How does a small protein grip a surface that mixes greasy side chains, charged groups and exposed backbone? Burying the greasy parts is favorable, but polar groups that lose their water need new partners. That is the problem this site on a TIGR02453 family protein from Flavobacteriaceae poses to a 65-residue minibinder.

Target sequence: MAGGFFEPNKEDLFRIRKEFEIDASEIRKILNEKEFKKTFGNLLQTNAVKSAPKGFDKDHENIDLIKLKSFVVKRSYTNEEVLSEDFAETLVQHYKQLRLFFDYMSSVLTTDLNGVSLLDDL

Starting binder: SVRIVLKDKNGYIVSAEVEDNGVVFIITFDPDLIRKYGINDEAAISLLKQISKELKKAVRALRNQ

Structure prediction before any mutation:
Amino acid sequence: MAGGFFEPNKEDLFRIRKEFEIDASEIRKILNEKEFKKTFGNLLQTNAVKSAPKGFDKDHENIDLIKLKSFVVKRSYTNEEVLSEDFAETLVQHYKQLRLFFDYMSSVLTTDLNGVSLLDDL
Amino acid sequence: SVRIVLKDKNGYIVSAEVEDNGVVFIITFDPDLIRKYGINDEAAISLLKQISKELKKAVRALRNQ
């Protein structure tokens, strides 16, 4: 199972990077939660700038997150797992874990840096 | 390899690729649609249950080759 933000647009990417510059503690808590990390491991590192994006410090404590261009986790399943009687329940449980990560990222993309909603239809 | 793709009416896509010894799932969602409608858990769970059935069929079919 893979999920997240594969190609955020320029504005969304900047908002995500600013959030991590200011406070990455919540995303690190989610990514390092025991069951989440057991299921998905780490964020994919395949899509990142070499050093720092424009406007960010290459020596920032959260540069490992700030330099990413995508925010994706992945889990593969064996054929034995797929054929198990509980596979559908396993997928639902892994989806619920993924929702915590996804809800955090969606909250970032739907609020300004002060936590004020950006949604027009409120 | 066999690829299975399921799509709901809101554009949430669940796809899986069956390889020799593994399966990769992808849940793809559009950030603009999520901003407007939110995430429908019931629809996503229904797609996951549906794709689990199709994956079992695909894995069984590959084992019988």

All structures and outcomes here are computed, and none has been confirmed by experiment. Each variant changes the binder and is compared with its parent, the best design so far.

## Variant 1: F29->V

What happens when F29->V shrinks an aromatic residue in a binder loop?

Result: The modelled interaction is about the same, so the parent stays. Phenylalanine rests against target F102, while valine only grazes target F5 and F102. Binder I34 gains contact with target F5, which may offset the loss.

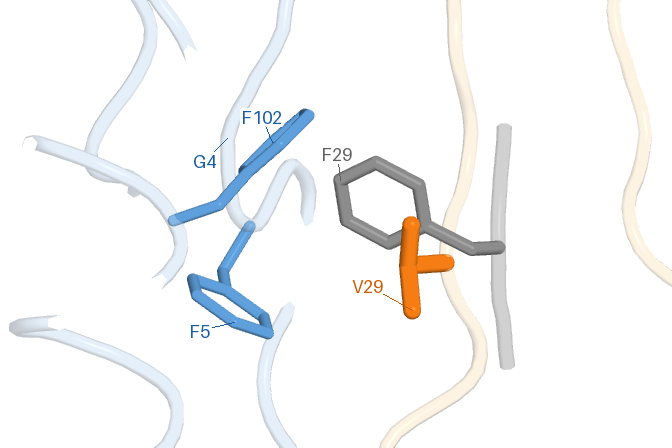
F29->V near target G4, F5 and F102, with the old side chain gray, the new one orange and target residues blue. These views use one predicted model apiece and draw its polar contacts as dashes; only those that persist from model to model count as bonds in the text.

## Variant 2: I45->V + V59->T

How does the binder's second helix respond to I45->V + V59->T?

Result: This is a far poorer predicted binder and is dropped. In the parent, I45 meets target V92 and Y95, and V59 meets target N79, V82 and L83. Trimming one side chain and making the other polar could weaken these largely hydrophobic contacts, but the variant cannot be placed reliably on the target, so the cause is uncertain.

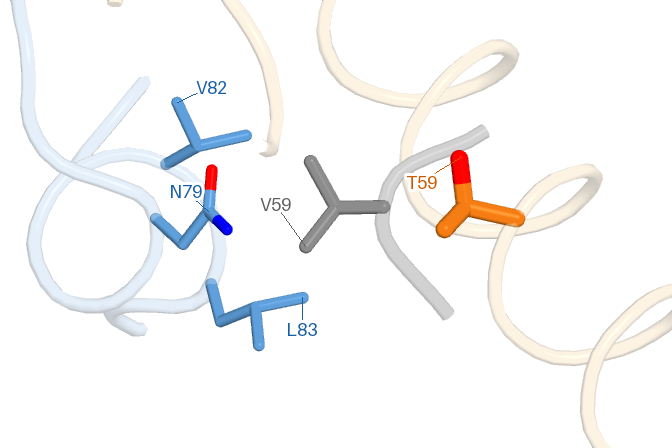
V59->T, overlaid on the parent's pose, near target N79, V82 and L83.

## Variant 3: F25->V + F29->M

What if F25->V + F29->M removes rings from the third strand and the following loop?

Result: The modelled interaction gets much stronger, and both changes carry forward. Binder V25 keeps the backbone hydrogen bond to target A2 and contact with Y77 and L91, giving up target M1 and F87. M29 still touches target F102, while binder I27, P31 and I34 gain target F102, L109 and F5, respectively. Less bulk may let this stretch settle closer, though neither change can take sole credit.

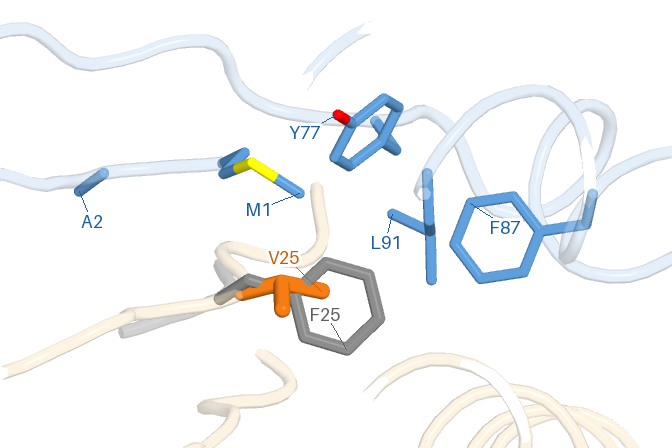
F25->V near target M1, A2, Y77, F87 and L91.

## Variant 4: R35->F + S52->P

What does R35->F + S52->P, one change in each helix, do?

Result: Predicted binding is much weaker, and the parent stays. Binder R35 forms a salt bridge with target D12 and a hydrogen bond to the backbone of L109. Phenylalanine makes neither, merely leaning on target L109 and T110. P52 keeps target F87 and A88 and adds L91, but proline lacks the amide hydrogen a helix uses, so either change could be responsible.

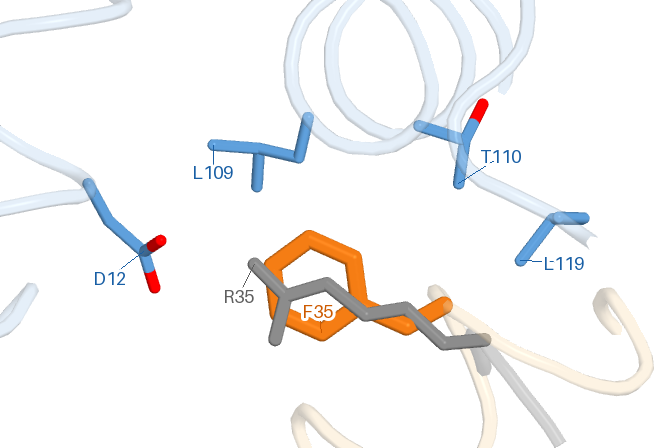
R35->F near target D12, L109, T110 and L119.

## Variant 5: I39->D + R60->M

How does I39->D + R60->M fare, adding a charge between the helices and removing one from the second?

Result: It is a poorer predicted binder and is set aside. Binder I39 lies against target R99 and F102. Aspartate pairs with target R99 but sits near the negative D103, and binder D41 loses its bonds to target Y95 and R99. Position 60 touches target L83 either way, so the disturbed polar network is a plausible cause.

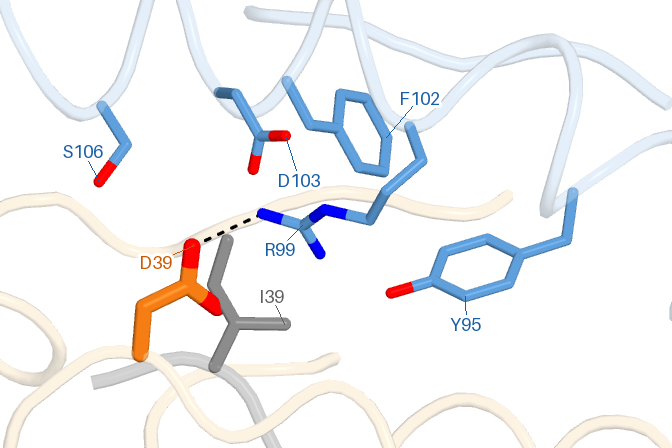
I39->D near target Y95, R99, F102, D103 and S106.

## Variant 6: T28->D

What follows when T28->D puts an acid at the end of the third strand?

Result: This is a far better predicted binder and becomes the parent. Threonine only brushes target F6, whereas aspartate rests against it and hydrogen bonds to its backbone. Binder I27 and M29 also gain backbone hydrogen bonds with target G4. Aspartate is a good acceptor for backbone amides, and probably pins the strand so that the pairing can extend.

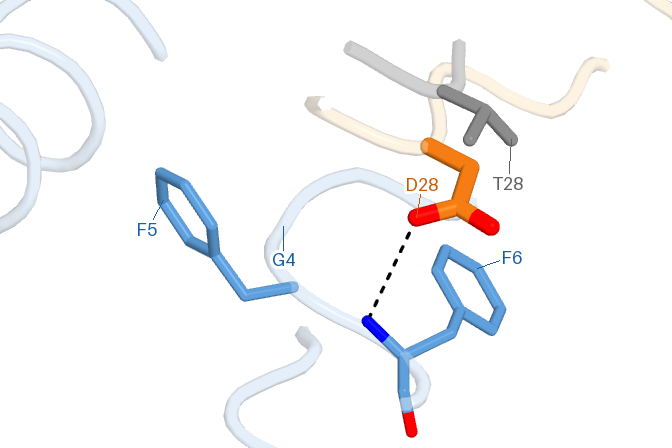
T28->D near target G4, F5 and F6.

## Variant 7: V25->M + I39->N

What comes of V25->M + I39->N, a longer strand side chain and a polar loop residue?

Result: The modelled interaction gets much weaker, so neither is kept. Binder M25 adds contact with target M1, while binder V24 loses target A2. N39 trades target F102 for hydrogen bonds to D103 and S106. Crowding at the strand or lost hydrophobic contact in the loop could outweigh those bonds.

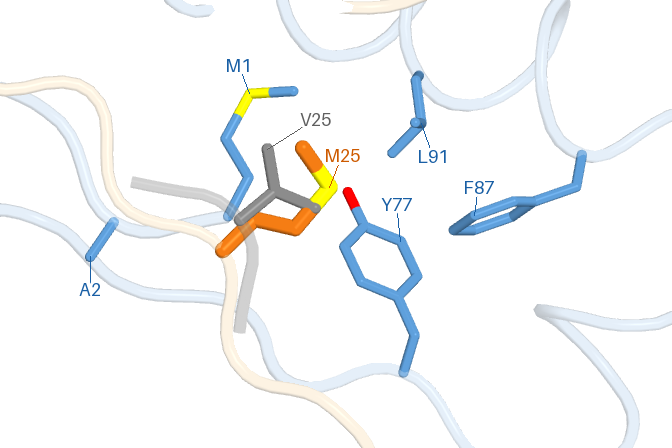
V25->M near target M1, A2, Y77, F87 and L91.

## Variant 8: I34->F + K49->Q

How do the two helices take I34->F + K49->Q?

Result: Predicted binding weakens, and the parent stays. In the first helix, I34 touches target F5, but phenylalanine meets target S106 instead. In the second, K49 hardly reaches target A88, and glutamine finds no lasting partner. Losing an aromatic neighbor at binder position 34 may be the larger cost.

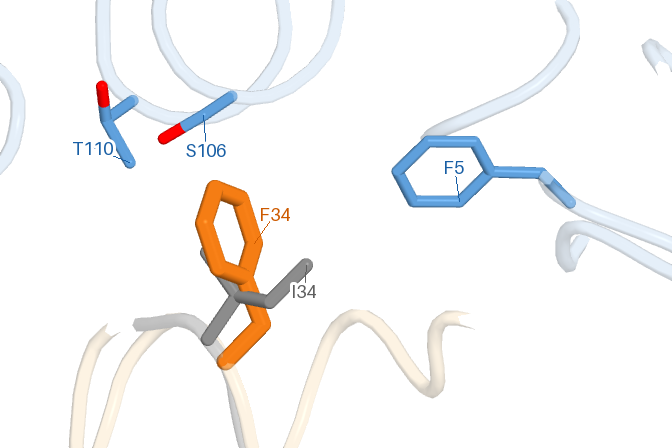
I34->F near target F5, S106 and T110.

## Variant 9: G22->D + A44->I

What if G22->D + A44->I enlarges two small residues, in the third strand and second helix?

Result: The modelled interaction gets stronger, and this becomes the parent. Glycine only skims target Y77, while D22 hydrogen bonds to target S76. Nearby, binder D20 and N21 gain hydrogen bonds with target N79. I44 meets target Y95 as alanine does, with more nonpolar surface to offer. Either change, or both, may contribute.

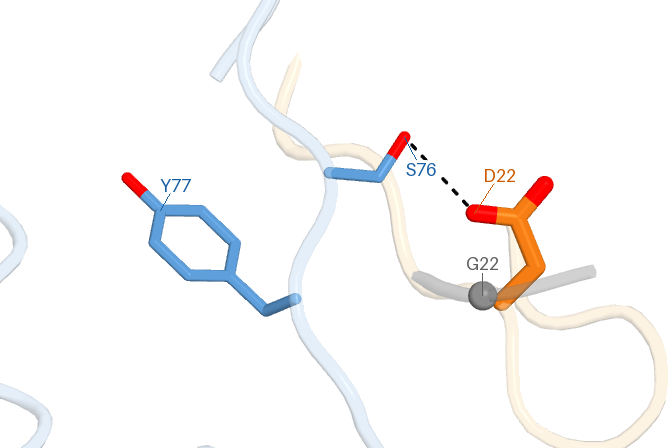
G22->D near target S76 and Y77.

## Variant 10: S52->M

Does a longer, greasier side chain in the second helix, S52->M, make a difference?

Result: Predicted binding is essentially unchanged, and serine stays. Methionine keeps target F87 and A88 and reaches L91, but binder L48 loses its own contact with that leucine. One contact may simply replace another.

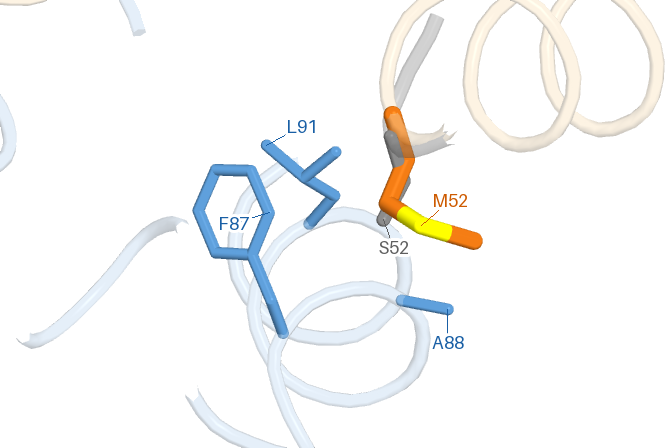
S52->M near target F87, A88 and L91.

## Variant 11: D22->N

What happens when D22->N removes a charge from the third strand?

Result: The modelled interaction holds level, and aspartate remains. Both side chains hydrogen bond to target S76, which suggests that this contact does not need a negative charge.

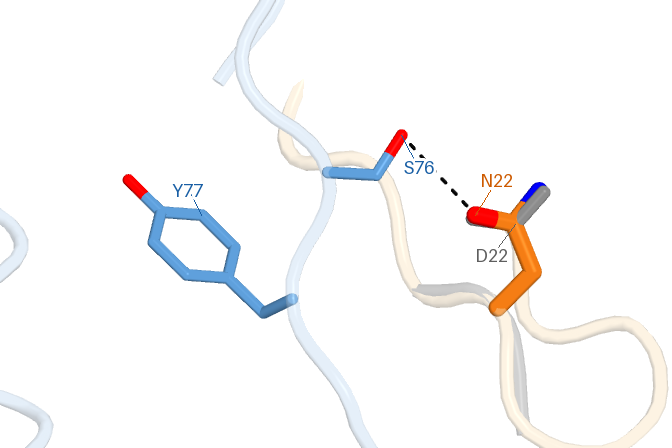
D22->N near target S76 and Y77.

## Variant 12: V24->E + V25->M

How does the third strand respond to V24->E + V25->M?

Result: The variant is a much poorer predicted binder and is discarded. E24 adds a salt bridge to the existing contact with target K74. M25 exchanges target Y77 for M1, and binder D28 loses its hydrogen bond to target F6. Both variants carrying M25 fare badly, hinting that bulk here disturbs the strand, although neither tests it alone.

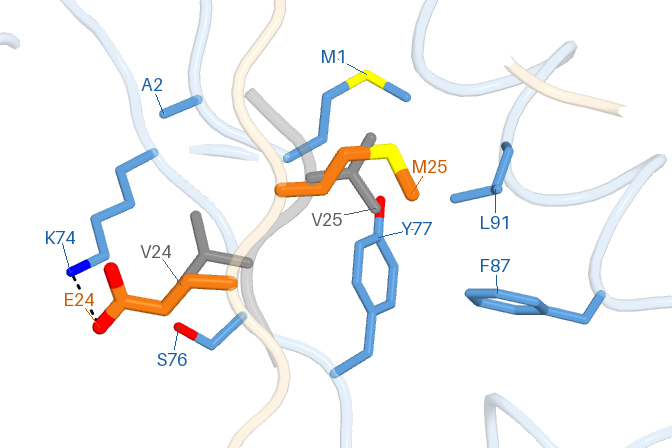
V24->E + V25->M near target M1, A2, K74, S76, Y77, F87 and L91.

## Variant 13: V24->A

What does trimming the same strand with V24->A do?

Result: Predicted binding is about equal, so the parent stays. Valine lies along target K74 and alanine scarcely reaches it, suggesting that this side-chain contact contributes little.

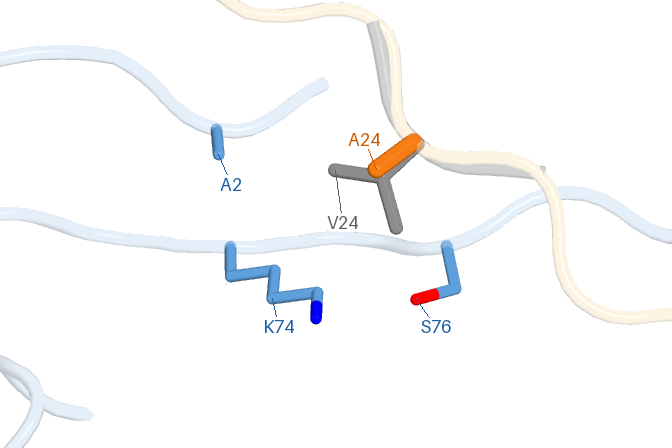
V24->A near target A2, K74 and S76.

## Variant 14: N21->A + M29->W

What if N21->A + M29->W alters the loops at both ends of the strand?

Result: The modelled interaction gets weaker, and both changes are dropped. Alanine gives up asparagine's close contact with target T78 and N79, and binder positions 20 and 21 both lose hydrogen bonds to target N79. Tryptophan keeps methionine's partners and adds target Y95, but binder I34 loses target S106 and binder I39 loses target F102. The missing bonds, the ring's bulk or both may be to blame.

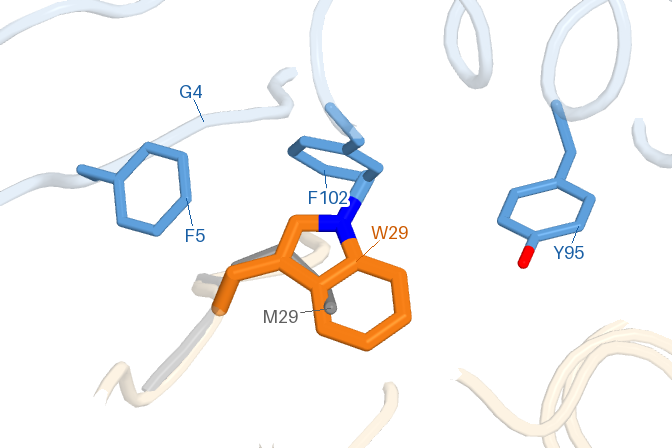
M29->W near target G4, F5, Y95 and F102.

## Variant 15: N21->Q

Does lengthening a loop amide by one carbon, N21->Q, matter?

Result: This is a comparable predicted binder, and asparagine stays. Glutamine still touches target N79 but loses the hydrogen bond to its backbone and the contact with target T78. Those interactions appear dispensable here.

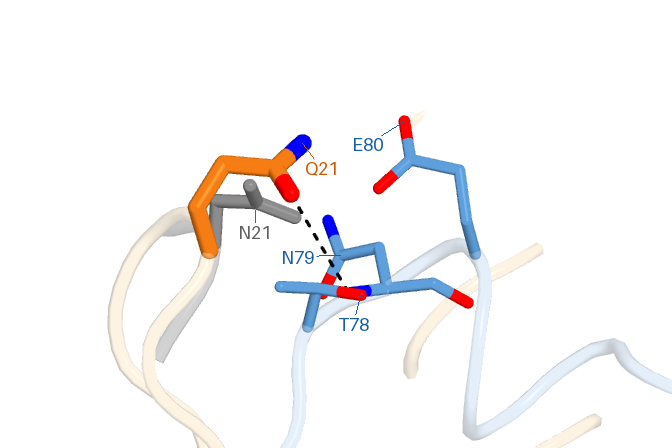
N21->Q near target T78, N79 and E80.

## Variant 16: I39->D + D41->I

What happens when I39->D + D41->I swaps residues between a loop and the second helix?

Result: The modelled interaction is about as strong as before, and the parent stays. D39 gives up target F102 and sits near D103, but forms a salt bridge with target R99 and a hydrogen bond to S106. I41 touches target Y95 and R99 without aspartate's polar bonds. Compared with variant 5, this suggests that one acid at either position suits target R99 better than acids at both.

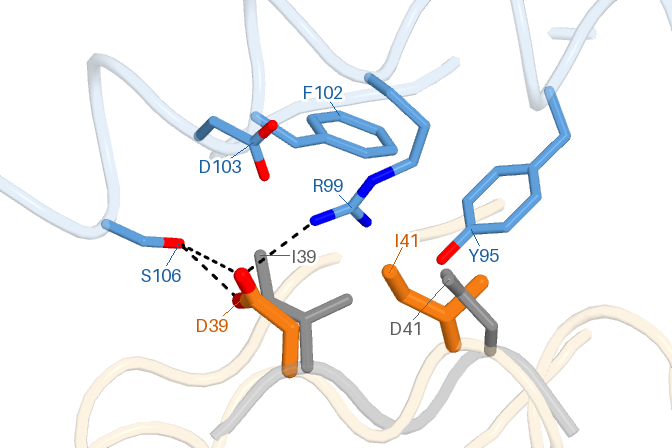
I39->D + D41->I near target Y95, R99, F102, D103 and S106.

## Variant 17: M29->G

What if M29->G removes a loop side chain altogether?

Result: Predicted binding shows no clear change, and methionine is retained. Glycine loses contact with target F5 and F102 but preserves the backbone hydrogen bond to target G4. In this parent, the backbone seems to matter more than the methionine side chain.

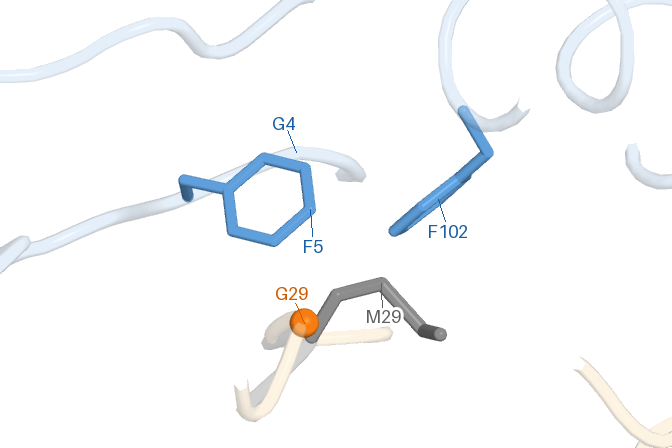
M29->G near target G4, F5 and F102.

## The design and its target

Variant 9 is the best overall and a far better predicted binder than the start. It carries G22->D + F25->V + T28->D + F29->M + A44->I.

Final binder: SVRIVLKDKNGYIVSAEVEDNDVVVIIDMDPDLIRKYGINDEAIISLLKQISKELKKAVRALRNQ

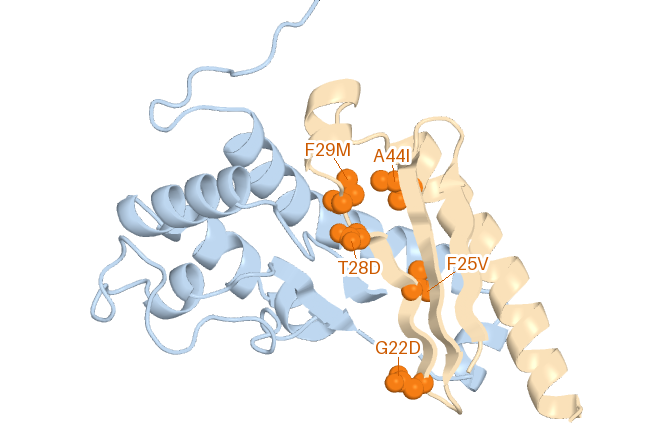
The whole final complex, with the target pale blue, the binder pale orange and side chains that differ from the start as orange spheres.

The predictions favor a binder whose backbone, at positions 23, 25, 27 and 29, pairs with target Y77, A2 and G4. Aspartate at binder position 28, bonding to the backbone of target F6, is the one gain traced to a single change. Compact valine at 25, a partner for target S76 at 22 and isoleucine at 44 also appear in favored designs, though each arrives in a pair.

Along the binder's second helix, the favored designs keep hydrophobic I45, L48, L55 and V59 against the target surface running from V82 to Y95. They also keep binder R35 facing target D12, and one acid, at 39 or 41, facing target R99. Binder positions 21, 24, 29 and 52 tolerate some variety.

The warnings all come from paired changes and are less certain. The predictions favor avoiding bulk at binder position 25, large rings at 29 and 34, proline within the second helix, loss of the arginine at 35, acids at both 39 and 41, and smaller or more polar residues at 45 and 59.